Designing a nanobody against a RelE/ParE family toxin

The target is a type II toxin-antitoxin system RelE/ParE family toxin from Caulobacteraceae.

Target sequence: MKRRVVLARAVERDLVRLSDFLAGKSPQAARRSADAIKAAVRSLETFALRGRVTASDLRELNVDFGRDGYVIQYRVEPEIVLVLRISHALEDREP

Starting nanobody, numbered sequentially along the chain: QVQLAETGGGLVQPGGARTLSCAASESISNLAAIGWYRQAPGKPRELVAEIVGRWLINYGDSLKGRFTISRDNAANTVNLQMNNLAPEDTALYYCNAILLYDYRVFNYWGQGTQVTVSS

Predicted structure:
């Protein structure tokens, strides 16, 4: 069963923050990071349950990248995956 | 409540091009997703193209790069450029939008605009 992936508004700011951090170090790394995150987000369309359950209706998916990677926080609904936040794995996560 | 109005449908010759436009009653920058679906007779409704936030653009699997979705923030429209149209593209094309409000998901559909590619 395929679900439509939708991003909460906070995710757009998350993506800018994550990109800006890497672009200051390596524009190439920033592009590869963005591609890895996009691939992981798109995978939730088909594999919404692959992330670990962290609370009622909340899941986290780890994205491998470099040493630490990223975490996608999301919620699964019958027809939609709602992506709530995306963080570097060492960041504090906010709802 | 988001109201969506499609324009641009009609009869097109094979190989032709057409642009569909969807006007929204809500600012499109406030929508979590907006895009186009289509339904041909006897077939399920299928994704044509969508913009999710300002970051992700998805296209339906069978479109072979012939269709392009874009936003026009000044006109508050989402446009679908369709090139090299073929009879299999004949369908009712629907605008669709997702609004997130207080973490609730609201799904809105337009009435649809018919695109017919003559054989």
């Amino acid at each position: 069963m395929k679900r439509r992936v939708v991003l909460a508004r906070a995710v757009e700011r998350d993506l800018v923050r994550l990109s800006d951090f890497l672009a200051g170090k390596s524009p190439q790394a920033a592009r590869r990071s963005a591609d890895a995150i996009k691939a992981a987000v798109r995978s939730l369309e088909t594999f919404a349950l692959r992330g670990r359950v962290t609370a009622s209706d909340l899941r986290e998916l780890n994205v491998d990248f470099g040493r630490d990677g990223y975490v996608i926080q999301y919620r699964v609904e019958p027809e939609i995956v709602l992506v709530l936040r995306i963080s570097h794995a060492l960041e504090d996560r906010e709802p | 409540q988001v109201q969506l109005a499609e324009t641009g449908g009609g009869l097109v010759q094979p190989g032709g091009a057409r642009t569909l436009s969807c006007a929204a009653s809500e600012s499109i920058s406030n929508l979590a997703a907006i895009g186009w679906y289509r339904q041909a007779p006897g077939k399920p409704r299928e994704l044509v193209a969508e913009i999710v936030g300002r970051w992700l653009i998805n296209y339906g699997d069978s479109l072979k790069g012939r269709f392009t979705i874009s936003r026009d923030n000044a006109a508050n429209t989402v446009n679908l450029q369709m090139n090299n149209l073929a009879p299999e593209d004949t369908a009712l094309y629907y605008c669709n939008a997702i609004l997130l409000y207080d973490y609730r998901v609201f799904n809105y559909w337009g009435q649809g605009t018919q695109v017919t590619v003559s054989s």

All structures and binding changes here are computed from modelled interfaces, and none is measured.

Step 1. Problem: What does Arg54Ser, in the binder's CDR2, do to the starting design, our first parent? Solution: The mutation is predicted to be neutral, so the parent stays. Arg54 lies against the target's helical Glu12, forming a salt bridge and a backbone hydrogen bond. Serine keeps the backbone bond and replaces the salt bridge with another hydrogen bond. Elsewhere, binder Leu56 reaches target Lys38, and binder Asp61 pairs with target Lys2. A positive charge at 54 appears dispensable.

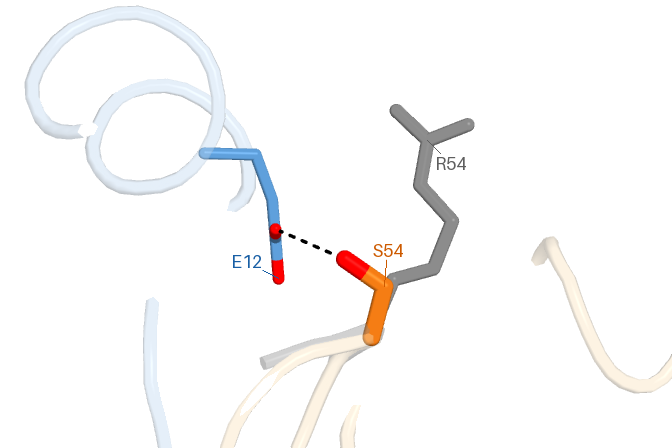
Arg54Ser beside target Glu12, with the old side chain gray, the new one orange and the target blue. Only one of the repeated predictions is pictured each time, with dashes for its possible hydrogen bonds; the text goes by what most predictions agree on, which may be fewer bonds.

Step 2. Problem: How does the binder fare with Asn30Thr and Ala32Leu in CDR1, plus Trp55Glu in CDR2? Solution: This is a far poorer predicted binder, and it is dropped. The model cannot place it reliably, so its contacts are unknown. In the parent, Asn30 and Ala32 only graze the target, whereas Trp55 rests on target Leu7, Leu15, Ile37, Lys38 and Val41. Putting a charge into that largely hydrophobic patch is a plausible cause, but the three mutations cannot be separated.

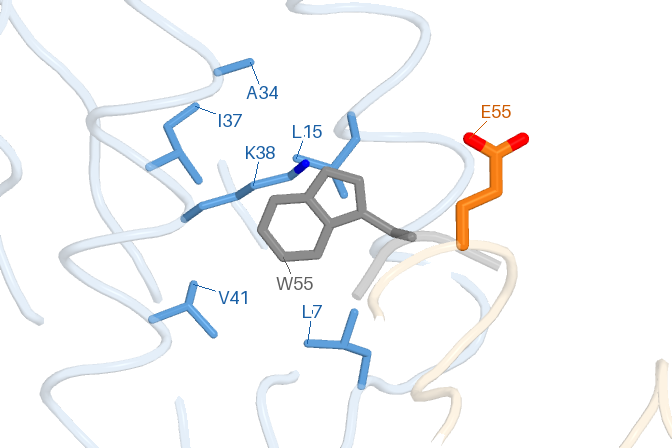
Trp55Glu overlaid on the parent's pose, among target Leu7, Leu15, Ala34, Ile37, Lys38 and Val41.

Step 3. Problem: What follows from Asn96Gln, at the base of CDR3? Solution: It is expected to hurt binding badly, and the parent stands. Asn96 hydrogen-bonds to Arg4 on a target strand, while the variant has no dependable binding pose. Glutamine offers the same amide on a longer arm, which suggests that reach matters here.

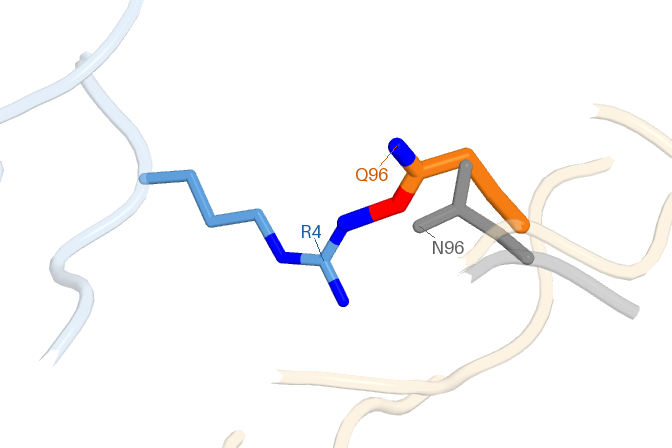
Asn96Gln shown with target Arg4.

Step 4. Problem: What is the effect of Ser29Lys in CDR1? Solution: Predicted affinity is about the same, and the mutation is not kept. Serine and lysine both merely brush target Arg9, probably too lightly for the added charge to matter.

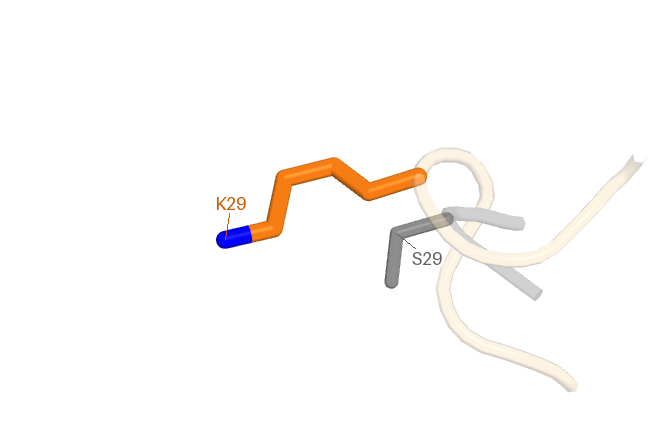
Ser29Lys, with no target residue near enough to draw.

Step 5. Problem: What happens when Arg54Ser and Trp55Leu in CDR2 are combined with Tyr103Asn in CDR3? Solution: The combination is expected to enhance affinity and becomes the parent. Ser54 hydrogen-bonds to target Glu12 as in step 1. Leu55 gives up target Ile37 but still fits against Leu7, Leu15, Lys38 and Val41. Asn103 keeps the backbone bond to target Arg75 and loses contact with Leu84. Binder Leu56 gains target Lys38, while binder Ile57 loses its backbone bond to target Arg42. Smaller side chains may let the loops seat better. Arg54Ser was neutral alone, but neither of the others can be credited individually.

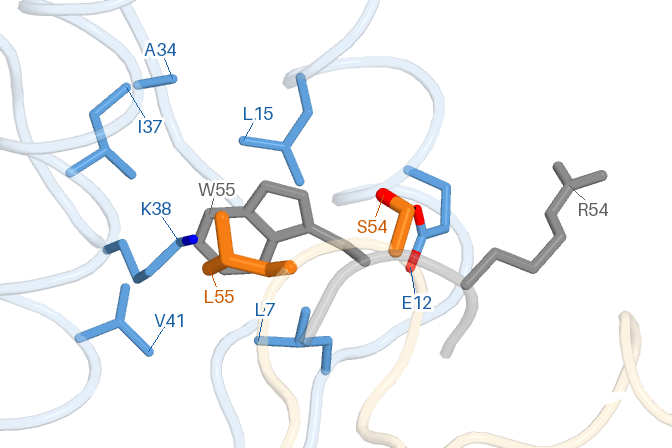
Trp55Leu and Arg54Ser with target Leu7, Glu12, Leu15, Ala34, Ile37, Lys38 and Val41.

Step 6. Problem: How does Asn103Arg in CDR3 compare with this parent? Solution: It is predicted to be neutral, so Asn103 remains. Both residues bond to target Arg75 through the backbone, which may explain why a long, positive side chain is tolerated. Binder Ala32 also settles against target Val6, without evident benefit.

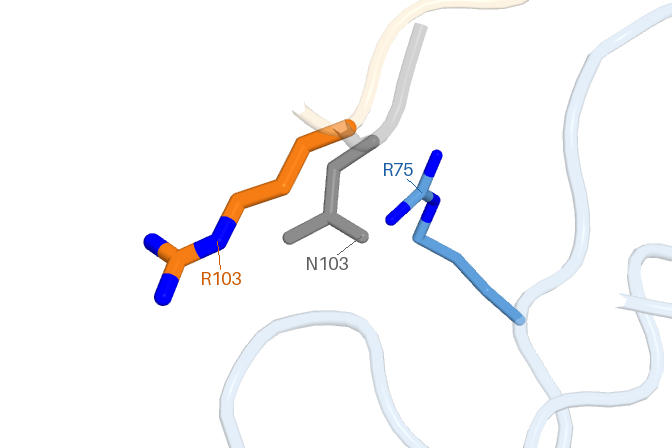
Asn103Arg next to target Arg75.

Step 7. Problem: What does Asn103Gly do at the same position? Solution: It is expected neither to help nor to hurt, and the parent is unchanged. The backbone bond to target Arg75 survives with no side chain at all, suggesting that the main chain does the work here. Binder Ala32 again meets target Val6, while framework Tyr37 loses its packing against target Arg4.

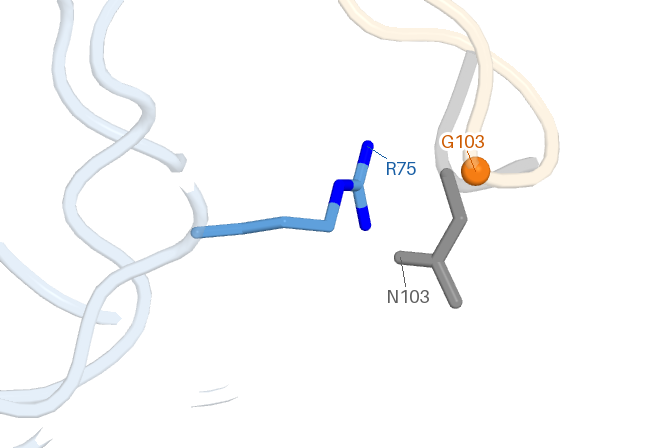
Asn103Gly next to target Arg75.

Step 8. Problem: How does Leu56Ile in CDR2 affect the design? Solution: It is expected to reduce affinity, so leucine stays. Leu56 lies along Lys38 and Arg42 of a target helix, and isoleucine trades Lys38 for Val41. Binder Ile57 regains its backbone bond to target Arg42, and binder Tyr37 slips off target Arg4. That slip was harmless in step 7, so the likelier cause is that isoleucine, branching nearer the backbone, fits the helix less well.

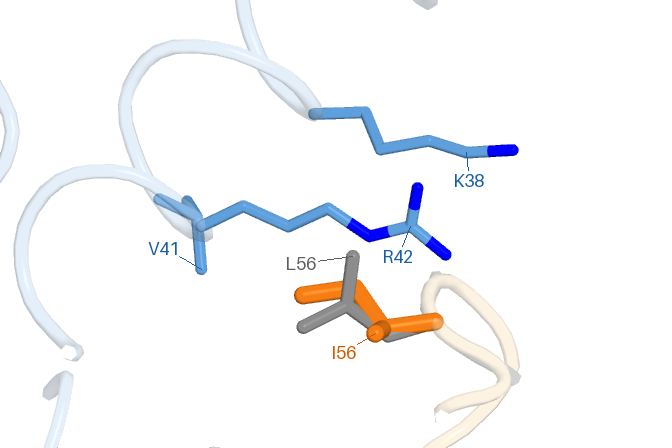
Leu56Ile against target Lys38, Val41 and Arg42.

Step 9. Problem: What comes of Asn30Asp in CDR1? Solution: Binding is predicted to be essentially unchanged, and Asn30 is retained. Asparagine hardly reaches target Arg9, whereas aspartate forms a salt bridge with it. At the rim of an interface, such a pair may do little more than repay the cost of displacing water.

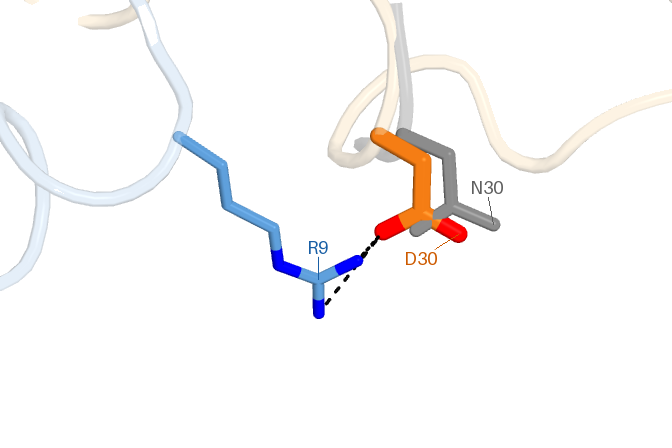
Asn30Asp beside target Arg9.

Step 10. Problem: What is the result of Val52Leu in CDR2? Solution: The mutation is predicted to be strongly deleterious and is discarded. Val52 sits on the target's strand residues Val6 and Leu7, but leucine touches only Leu7. Binder Leu55 also loses target Leu7, Lys38 and Val41, although binder Leu56 picks up Leu7. The longer side chain seems to lever its neighbor out of the hydrophobic patch.

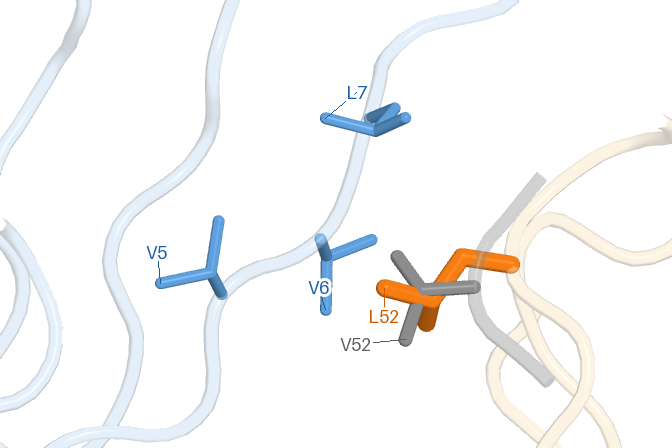
Val52Leu over target Val5, Val6 and Leu7.

Step 11. Problem: How does the design respond to Val105Pro in CDR3? Solution: This is expected to help, and the variant becomes the parent. Valine rests on target Ile80 alone, while proline also reaches Glu77 in a target loop. Its ring may steady CDR3 as well as supplying a nonpolar surface. The predicted gain comes even though binder Val52 leaves target Leu7 and binder Ile98 leaves target Val6.

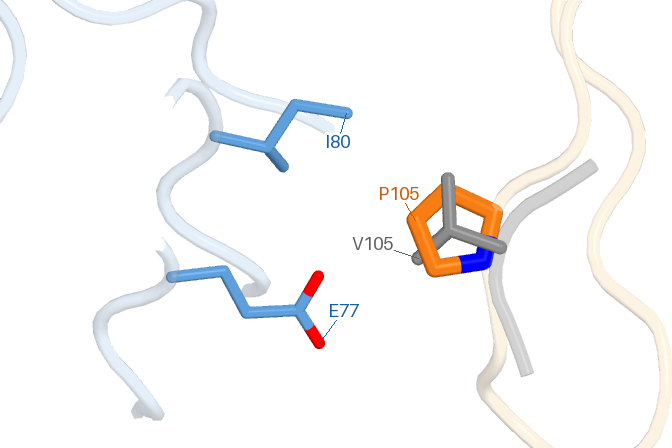
Val105Pro with target Glu77 and Ile80.

Step 12. Problem: What do Val52Pro and Leu55Phe in CDR2 do together with Ile98Lys in CDR3? Solution: They are expected to reduce affinity sharply, and none is kept. No trustworthy pose emerges. In the parent, Val52 touches target Val6, Leu55 fills the hydrophobic patch, and Ile98 lies against target Arg4. Proline could distort CDR2 and lysine could repel Arg4. Phenylalanine is a less obvious suspect, since tryptophan can occupy position 55, but no single cause is established.

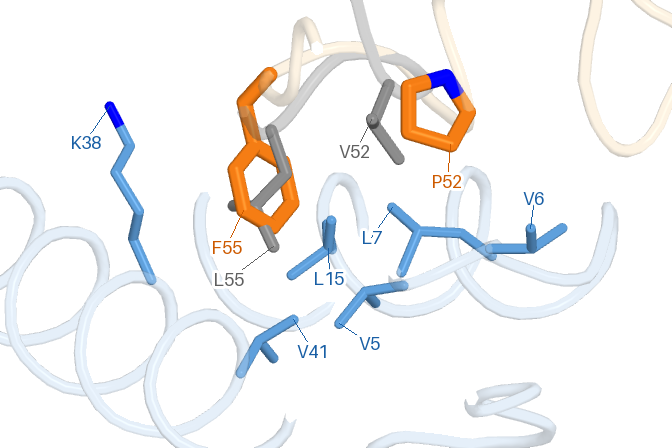
Leu55Phe and Val52Pro with target Val5, Val6, Leu7, Leu15, Lys38 and Val41.

Step 13. Problem: Where does Pro105Asn in CDR3 leave the design? Solution: The variant is a poorer predicted binder, so proline stays. Asparagine still touches target Ile80 and exchanges packing against Glu77 for a hydrogen bond. Binder Glu50 and Val52 add contacts with target Arg4 and Leu7, respectively. These gains apparently cannot replace proline's rigidity or nonpolar ring.

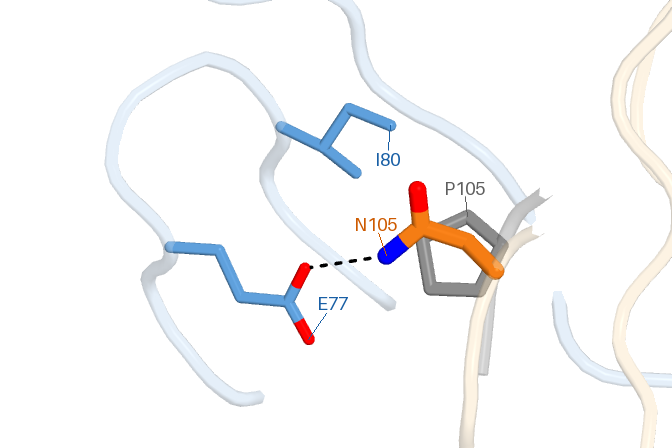
Pro105Asn with target Glu77 and Ile80.

Step 14. Problem: What is the outcome of Ser54Phe and Leu55Trp in CDR2 with Asn103Tyr in CDR3? Solution: The set is predicted to be highly deleterious, and the parent holds. Phe54 leans on target Glu12 but loses both hydrogen bonds. Trp55 regains target Ile37. Tyr103 keeps target Arg75 and Leu84 but misses Leu82, which Asn103 touches in this parent. Binder Asn58 and Pro105 lose target Glu45 and Glu77, respectively, while binder Val52 gains target Leu7 and binder Asp61 pairs with target Lys2. Leaving Glu12 without its polar partner may be costly, but two mutations from step 5 are also reversed, so the cause is uncertain.

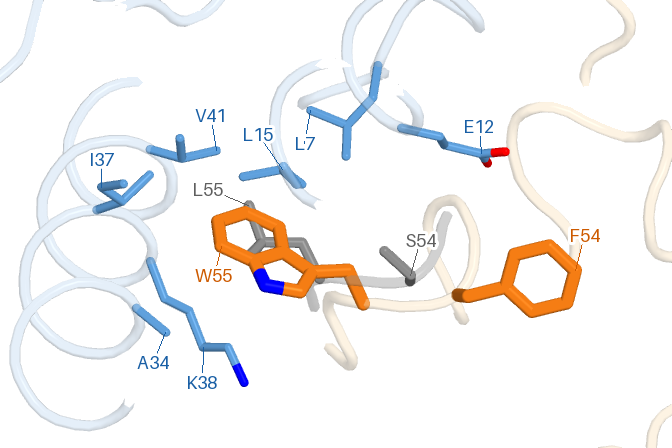
Leu55Trp and Ser54Phe with target Leu7, Glu12, Leu15, Ala34, Ile37, Lys38 and Val41.

Step 15. Problem: How do Asn30Glu in CDR1 and Asn96Glu and Leu100Tyr in CDR3 perform together? Solution: They make a much poorer predicted binder and are set aside. Glu30 and Glu96 turn this parent's hydrogen bonds with target Arg9 and Arg4 into salt bridges. Tyr100 keeps target Leu82 but loses Ala8, and the other shifts at binder Val52, Asn58 and Pro105 repeat those of step 14. Glutamate may be too long at 96, as glutamine seems to be, or tyrosine too bulky at 100. Either way, two new salt bridges do not rescue the variant.

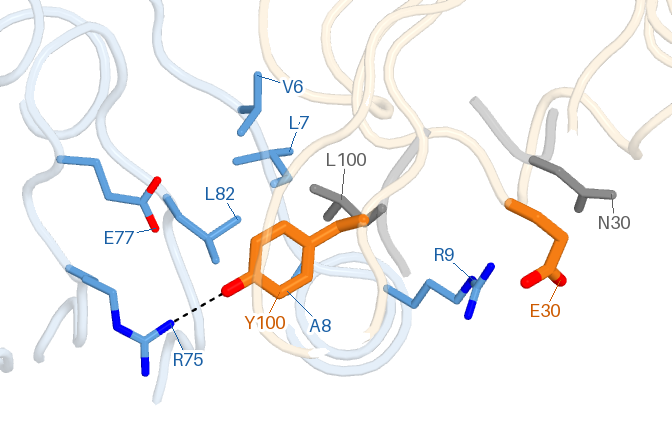
Leu100Tyr and Asn30Glu with target Val6, Leu7, Ala8, Arg9, Arg75, Glu77 and Leu82.

Step 16. Problem: What does Ala33Val in CDR1 change? Solution: It is predicted to be beneficial and is carried forward. Alanine only skims target Arg4 and Val6, whereas valine packs against Val6. Binder Val52 gains target Val5 and Leu7, and binder Ile98 returns to target Val6. The two added methyl groups probably fill a gap and tighten the fit along this strand.

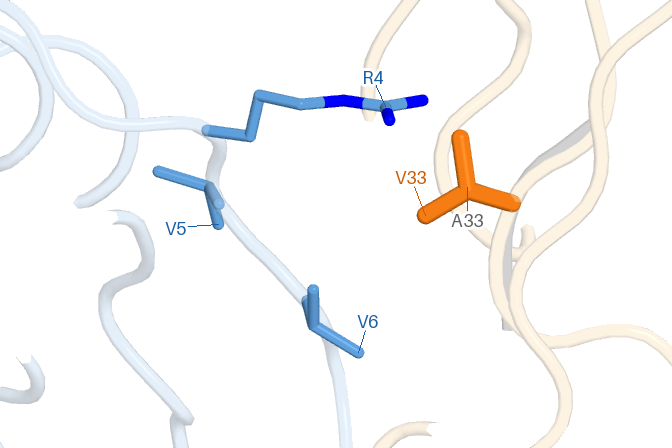
Ala33Val facing target Arg4, Val5 and Val6.

Step 17. Problem: What effect does Arg104Val have in CDR3? Solution: The swap is predicted to be neutral, leaving the parent in place. Neither side chain makes lasting contact with the target, which probably explains why charge and size matter so little here.

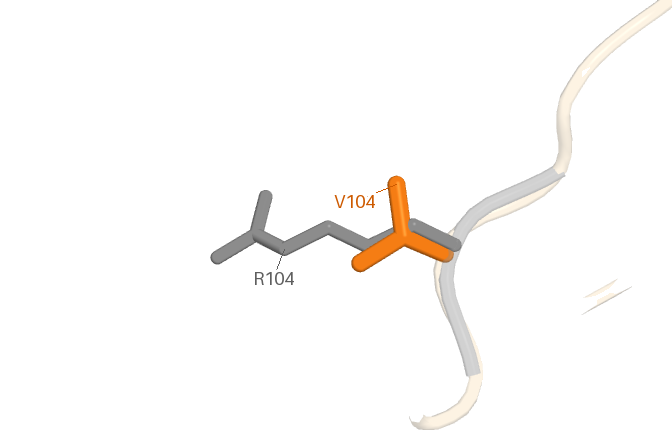
Arg104Val, with no target residue within drawing range.

The best design is the one from step 16, carrying Ala33Val, Arg54Ser, Trp55Leu, Tyr103Asn and Val105Pro. It is a far better predicted binder than the starting nanobody, and its interface is modelled with confidence.

Final sequence: QVQLAETGGGLVQPGGARTLSCAASESISNLAVIGWYRQAPGKPRELVAEIVGSLLINYGDSLKGRFTISRDNAANTVNLQMNNLAPEDTALYYCNAILLYDNRPFNYWGQGTQVTVSS

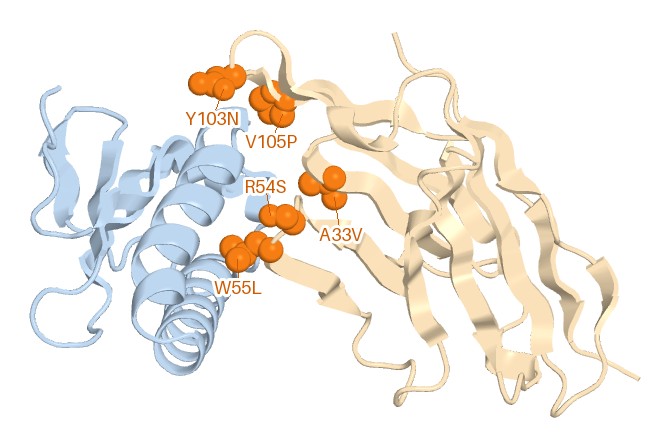
The whole final complex, with the target pale blue, the binder pale orange and the side chains that differ from the start as orange spheres.

Against this target, the predictions favor closely fitted aliphatic side chains. Binder Val33, Val52, Ile98 and Leu100 cover the target's stretch from Arg4 to Ala8, with Leu100 also reaching Leu82. Binder Leu55 occupies the patch formed by target Leu7, Leu15, Lys38 and Val41, and binder Leu56 lies along target Lys38 and Arg42. Over target Ile80, proline is preferred at position 105.

They also favor well-placed polar partners. Target Arg4 is held by binder Tyr37, Glu50 and the short amide of Asn96. Serine at 54 suffices for target Glu12, and binder Asn58 bonds to target Arg42 and Glu45. Position 103 binds target Arg75 through its backbone and accepts asparagine, arginine or glycine. The single mutations tried at binder positions 29, 30 and 104 make little difference, even when they add a salt bridge.

The predictions argue against lengthening Val52 or Asn96, shifting the branch point of Leu56, and replacing Pro105 with asparagine. Charges at 55 or 98, proline at 52 and aromatic rings at 54 or 100 also call for caution, although each is tested only alongside other mutations.